This site on a dual specificity protein phosphatase from Variovorax poses a mixed chemical problem: prolines and aromatic rings lie among charged and polar side chains, many on loops. A binder must cover the greasy surfaces while accommodating their polar neighbors.

Target sequence: MSLWHPNLSWITNQLAVGGSFPLERADALAHDHRIAAVVDLRGEAVPDAVVMRRHGISLLHLPTEDMCALETPDLEYGIRFANEFLDANKRVLIHCEYGIGRSATLALCVLVHRGMPPLEALALLKKQRPQVAPSPPQFECWRAWLDSYRFTRDVDWKLPSFDQFTEVAYVRPKRR

The starting minibinder, the first lead, has three helices: EEEETEEEEEEEELTAKVFKKYMKLLGVKNVDNLSFEEAWDKQEEFYKKVYKTLKGEYKKIFKEAQK

Backbone model:
């Protein structure tokens, strides 16, 4: 029998970005993919934290409307939650329904928070998951977070413009 | 050049199916008759127009496009 192939992409060896998965596949996420934590960004769904916990997966639900910006407190909570597990050498999945916009946006914040310049983080995410394409409001919330983040840090990068963002994020994925 | 495996082919097809469902959510018409490339280009055109024209109203525009 073939293994189940989840709609997820590993951005680093610890951080994955993806779309929704059937709840009965929580065991495969925990054991085959060694995922210890999940951030679910779907406003259109109610995940089952009890079932996830039975498989040893900690779940954070930050409901966000599709194609819309994430609120700043949710971005900050998502970053803290993900970093707790990443710092413990655990694997984290950040997902929404399609794995195109909402999950990509939070993952970009996590990558930058962990020391990657913004356009490098975007290029990595796009390389590993070519279908990502954050919407314009999602770009704006990411940029607003970057601006606030760089204000408190000594960074060596400038805020991305929308044109710089689109030159990476809206590149059509190559097919194999 | 290496041949694609069955797993790689299934993975690509699943991703394309997910993307076409996403395009229908955006309100793109006749998605089933579009190639992946055509659908991608329509998404990009739509997003660039939204950014230039109605910054800050994206949520409202997306809801109306789904009607």
């Amino acid at each position: 029998m073939s293994l189940w192939h989840p709609n997820l992409s590993w951005i680093t060896n610890q951080l994955a970005v993806g779309g929704s998965f059937p709840l009965e596949r929580a065991d495969a996420l925990a054991h085959d993919h060694r995922i210890a934590a999940v951030v679910d960004l779907r406003g259109e769904a109610v995940p089952d934290a009890v079932v996830m916990r039975r498989h040893g997966i900690s779940l954070l639900h930050l409901p966000t409307e599709d194609m819309c910006a994430l609120e700043t407190p949710d971005l900050e909570y998502g970053i803290r939650f993900a970093n707790e597990f990443l710092d413990a050498n655990k694997r984290v999945l950040i997902h929404c329904e399609y794995g195109i916009g909402r999950s990509a946006t939070l993952a970009l914040c996590v990558l930058v928070h962990r020391g990657m310049p913004p356009l490098e983080a975007l290029a990595l995410l796009k390389k590993q998951r070519p279908q990502v394409a954050p919407s314009p409001p999602q770009f704006e919330c990411w940029r607003a977070w970057l601006d606030s983040y760089r204000f408190t840090r000594d960074v060596d990068w400038k805020l991305p413009s929308f044109d710089q963002f689109t030159e990476v994020a809206y590149v059509r994925p190559k097919r194999r | 050049e290496e041949e694609e495996t069955e797993e790689e082919e299934e993975e690509e097809e699943l991703t394309a199916k997910v993307f076409k469902k996403y395009m229908k959510l955006l309100g793109v018409k006749n998605v089933d008759n579009l190639s992946f490339e055509e659908a991608w280009d329509k998404q990009e055109e739509f997003y660039k127009k939204v950014y230039k024209t109605l910054k800050g109203e994206y949520k409202k525009i997306f809801k109306e496009a789904q009607k």

All structures and binding changes here are computed from modelled interfaces, not measured. Replacements always refer to the binder.

## Variant 1: K21R

Problem: What does K21R, exchanging positive side chains in helix 1, do?

Solution: Predicted binding is essentially unchanged. Both residues rest against target Y98, and binder V50 gains contact with target P136. The current lead stays.

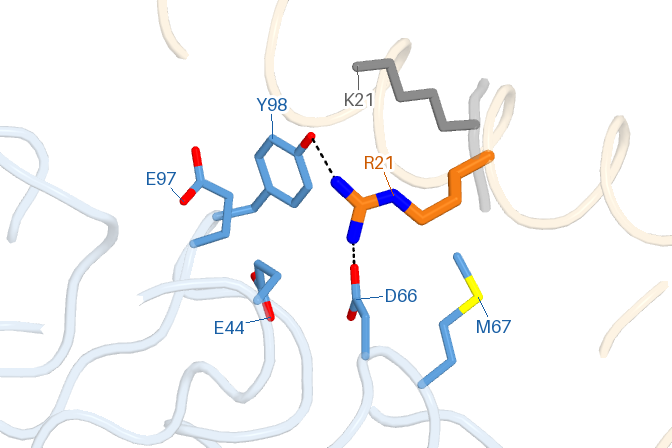
K21R near target D66, M67 and Y98, with the old side chain gray, the new orange and target residues blue. The close-ups each come from a single predicted structure, whose polar contacts are dashed; some don't hold up in repeat predictions, and the text doesn't count them.

## Variant 2: E4D

Problem: Does shortening an acid in helix 1 with E4D matter?

Solution: The variant is expected to bind about equally well and is not kept. E4 only grazes target R176 and D4 has no lasting contact, so little seems at stake.

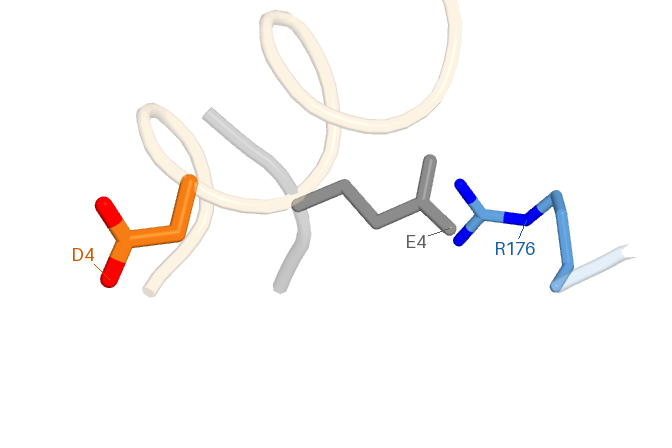
E4D with target R176.

## Variant 3: F36R

Problem: How does F36R, replacing a ring with a charge in helix 2, fare?

Solution: It is predicted to destabilize the complex greatly and is dropped. F36 lies against target P173, while the variant cannot be placed reliably. Losing a flat, nonpolar partner for that proline is a plausible cause.

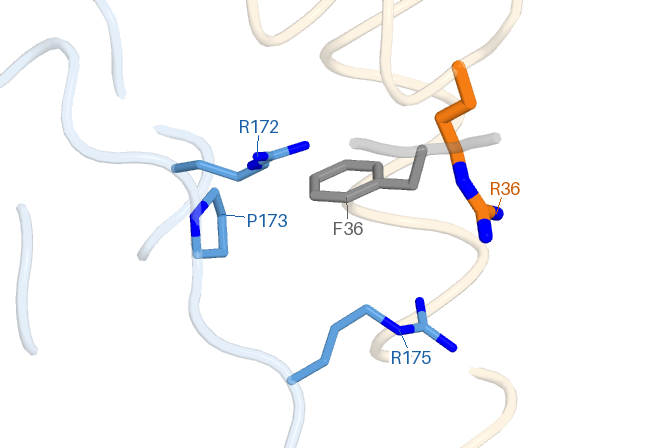
F36R with target R172, P173 and R175.

## Variant 4: L14M

Problem: What follows from L14M, a more flexible hydrophobic residue in helix 1?

Solution: It is predicted to boost binding and becomes the current lead. L14 has no steady partner, and M14 merely brushes target N7. The benefit may be indirect: binder V18 and F19 gain contact with target I100, and binder K21 now hydrogen-bonds to target Y98, although some other packing is lost.

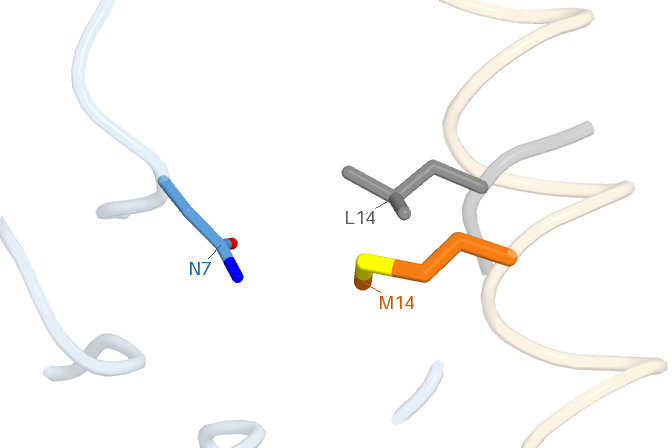
L14M with target N7.

## Variant 5: Y22R/Y47F

Problem: What happens when Y22R/Y47F replaces tyrosines in helices 1 and 2?

Solution: Predicted binding holds level, and neither replacement is kept. R22 trades a hydrogen bond to target D66 for a salt bridge and still touches target M67. F47 retains the tyrosine's contacts with target S135, P136 and Y170. The hydroxyl there looks dispensable, though opposing effects could cancel.

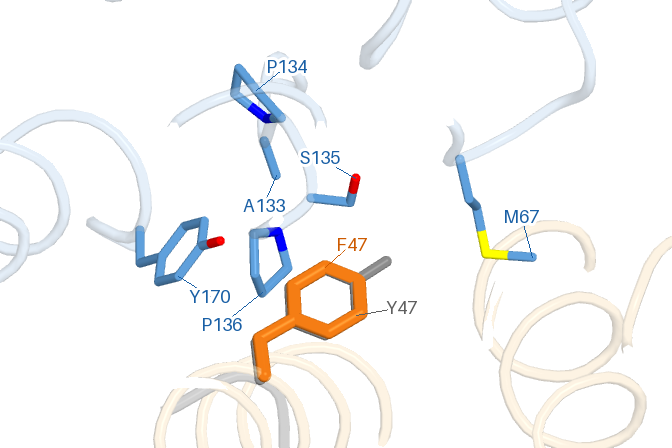
Y47F with target S135, P136 and Y170.

## Variant 6: E44T

Problem: How does the shorter, neutral E44T affect helix 2?

Solution: This variant is expected to be a weaker binder and is set aside. Both residues touch target Y170, so the local contact does not explain it. Losses elsewhere may contribute, including the hydrogen bond from binder K21 to target Y98 and the salt bridge from binder E37 to target R175.

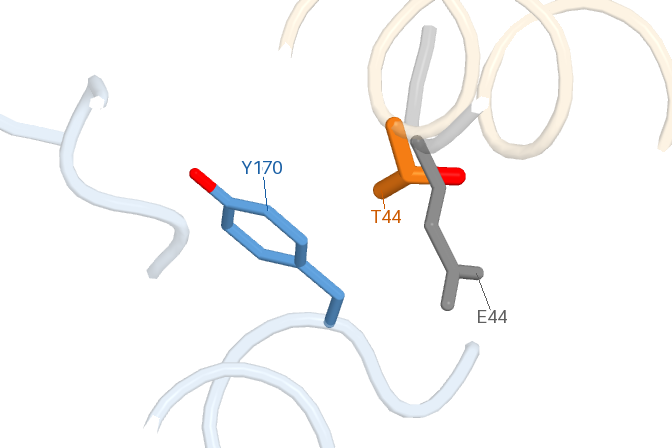
E44T with target Y170.

## Variant 7: F62W

Problem: What comes of enlarging a helix 3 ring with F62W?

Solution: It is predicted to diminish binding sharply, so the current lead stands. F62 nestles among target M67, S135, P136 and P137. The variant has no trustworthy placement, perhaps because tryptophan is too bulky for that space.

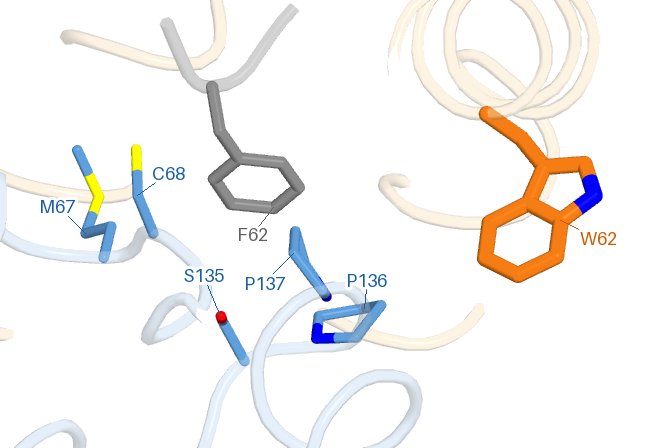
F62W with target M67, S135, P136 and P137.

## Variant 8: K48F

Problem: What does K48F, making a helix 2 lysine aromatic, do?

Solution: A much weaker binder is expected, and it is discarded. K48 lies along target T166, whereas the variant's position on the target is uncertain. This spot may need a flexible chain with a polar tip.

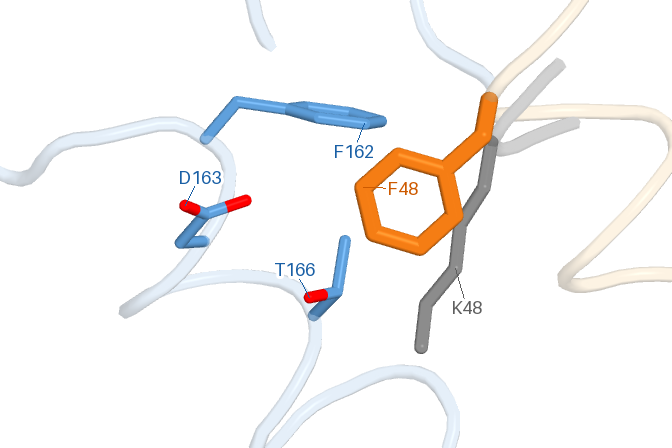
K48F with target F162, D163 and T166.

## Variant 9: Y51E

Problem: How does the complex respond to an acid in helix 2, Y51E?

Solution: The replacement is predicted to destabilize it severely and is not kept. Y51 contacts target P136, F139 and F162 and hydrogen-bonds to target E140. No dependable arrangement emerges for the variant; glutamate probably sacrifices the ring's packing and repels E140.

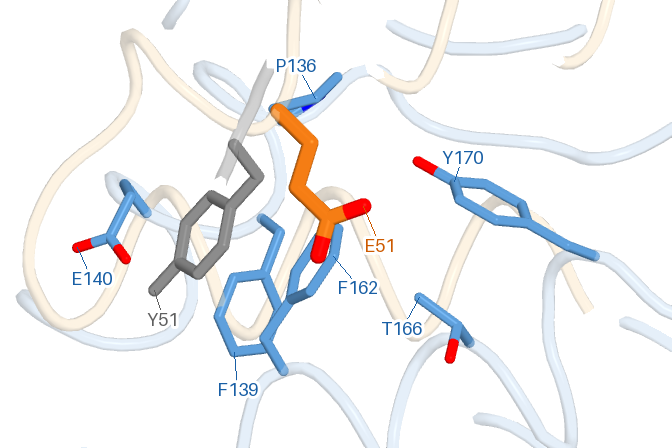
Y51E with target P136, F139, E140 and F162.

## Variant 10: E11T/Y22H

Problem: What results from E11T/Y22H, two smaller residues in helix 1?

Solution: The pair is predicted to boost binding greatly and joins L14M in the current lead. T11 settles against target Q131, which E11 only skims. H22 preserves the tyrosine's hydrogen bond to target D66 and contact with target M67. Target R175 switches its salt bridge from binder E37 to E9, and binder M14 reaches target Y98. Neither replacement can be credited alone.

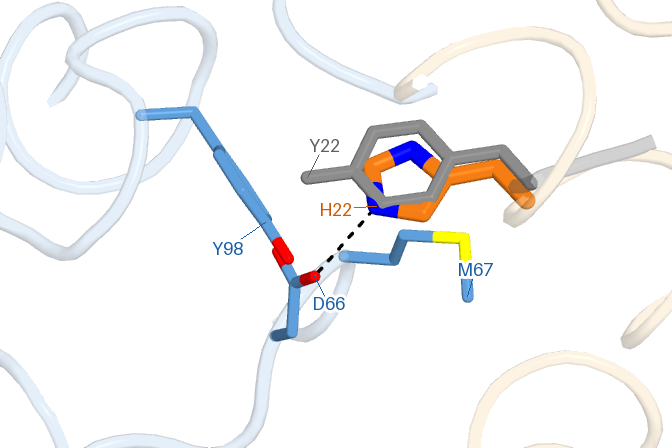
Y22H with target D66, M67 and Y98.

## Variant 11: K48I

Problem: How does K48I, a branched hydrophobic residue in helix 2, fare?

Solution: It is predicted to diminish binding substantially and is dropped. I48 leaves target T166 for target F162 and Y170, and binder E8 loses its salt bridge to target R176. Together with K48F, this suggests that nonpolar residues substitute poorly for this lysine.

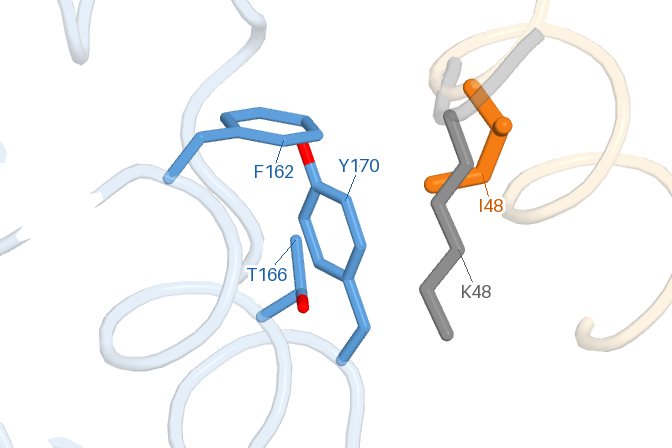
K48I with target F162, T166 and Y170.

## Variant 12: F19V

Problem: What does shrinking a helix 1 side chain with F19V change?

Solution: Expected binding stays much the same, and the current lead remains. V19 loses the phenylalanine's contact with target I100, which appears expendable or is offset by new contacts, such as binder Y58 with target E140.

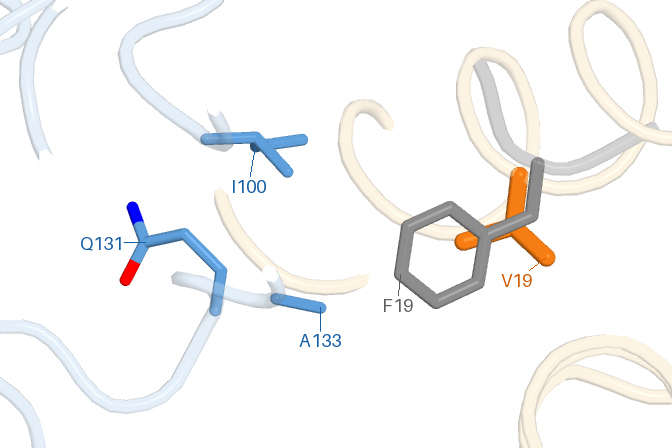
F19V with target I100, Q131 and A133.

## Variant 13: F36I

Problem: What happens with F36I, which keeps this helix 2 position hydrophobic?

Solution: The variant is expected to be a far weaker binder and is set aside. F36 meets target R172 and P173 in the current lead, but I36 holds neither. Since arginine also fares badly, the ring's shape and reach probably matter.

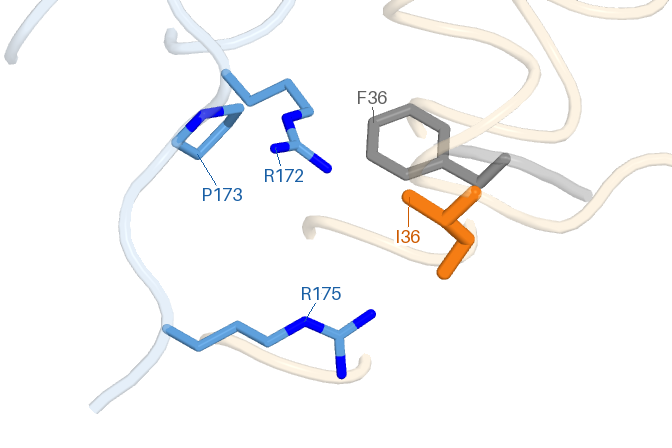
F36I with target R172, P173 and R175.

## Variant 14: W40L

Problem: What is the effect of W40L, a smaller hydrophobic residue in helix 2?

Solution: It is predicted to destabilize the complex markedly and is not adopted. W40 spans target Q131, A133 and Y170 through P173, and hydrogen-bonds to the Y170 backbone. Leucine's side chain cannot form that bond and touches only target P130, Q131 and R172. The binder also sits differently, suggesting that tryptophan anchors it.

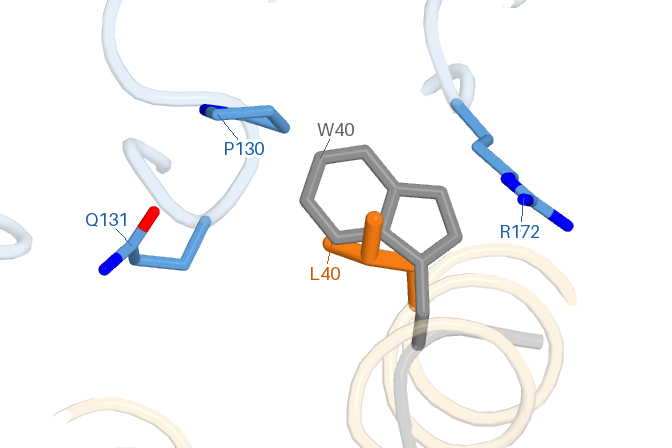
W40L with target P130, Q131 and R172.

## Variant 15: E9A

Problem: Does removing a helix 1 charge with E9A matter?

Solution: Predicted binding hardly moves, and E9 stays. Its salt bridge to target R175 disappears with alanine, perhaps cheaply because binder E12 also engages that arginine.

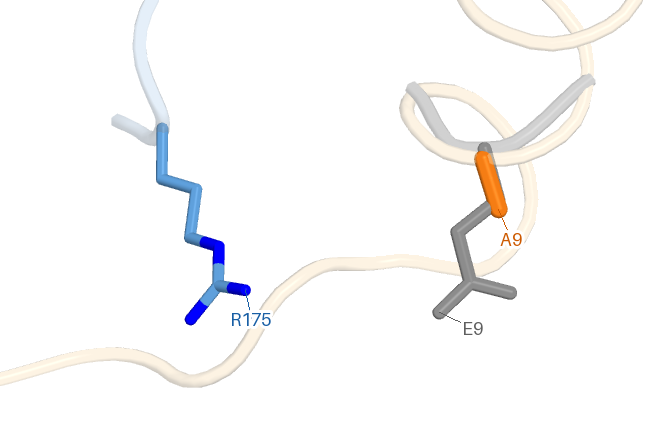
E9A with target R175.

## Variant 16: E7K/K63E

Problem: What follows when E7K/K63E reverses charges in helices 1 and 3?

Solution: No appreciable change in binding is predicted, and the pair is not kept. K7 loses a faint contact with target H5. K63 grazes target E65 and C68, and E63 only C68. Both positions appear peripheral.

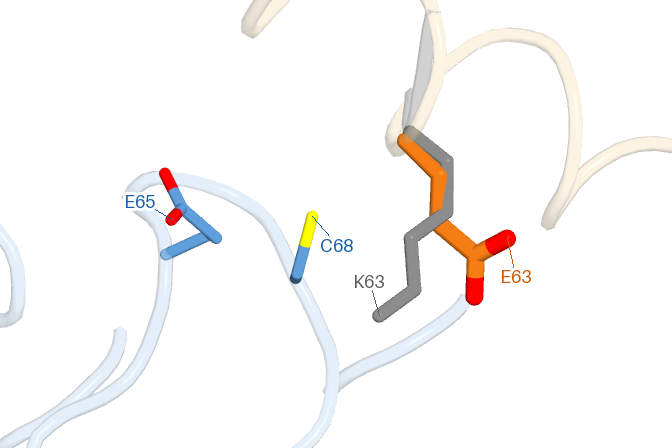
K63E with target E65 and C68.

## What the target wants

The best design overall carries E11T/L14M/Y22H. It is expected to be a far stronger binder than the start, and its interface is modelled with confidence.

Final sequence: EEEETEEEEETEEMTAKVFKKHMKLLGVKNVDNLSFEEAWDKQEEFYKKVYKTLKGEYKKIFKEAQK

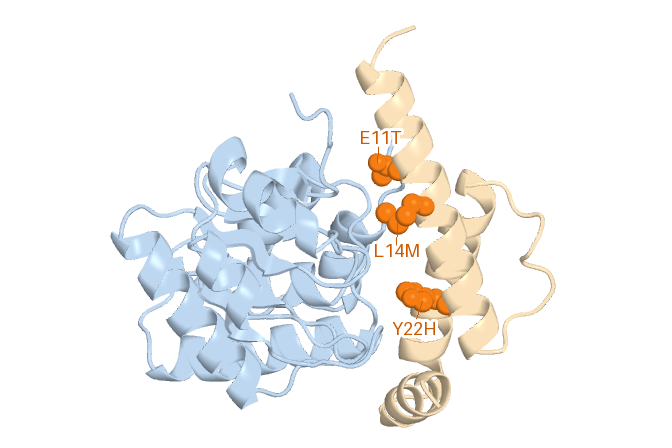
The final complex, with the target pale blue, the binder pale orange and side chains that differ from the start as orange spheres.

The predictions favor an aromatic face on binder helices 2 and 3. They favor F36 against target R172 and P173, W40 for broad packing and its bond to the target Y170 backbone, Y51 for covering target P136 and bonding to target E140, and F62 between target M67 and P137. Beside these, binder K48 and E44 are preferred, both long and charged.

On helix 1, the predictions favor M14 near target Y98, plus the combination of T11 at target Q131 and H22 as a hydrogen-bond partner for target D66. Binder positions 4, 9, 19 and 21 tolerate the replacements tried, as do the pairs 7/63 and 22/47.

The predictions argue against removing the rings at binder positions 36, 40 or 51, enlarging 62, making 48 hydrophobic, or shortening 44 to threonine.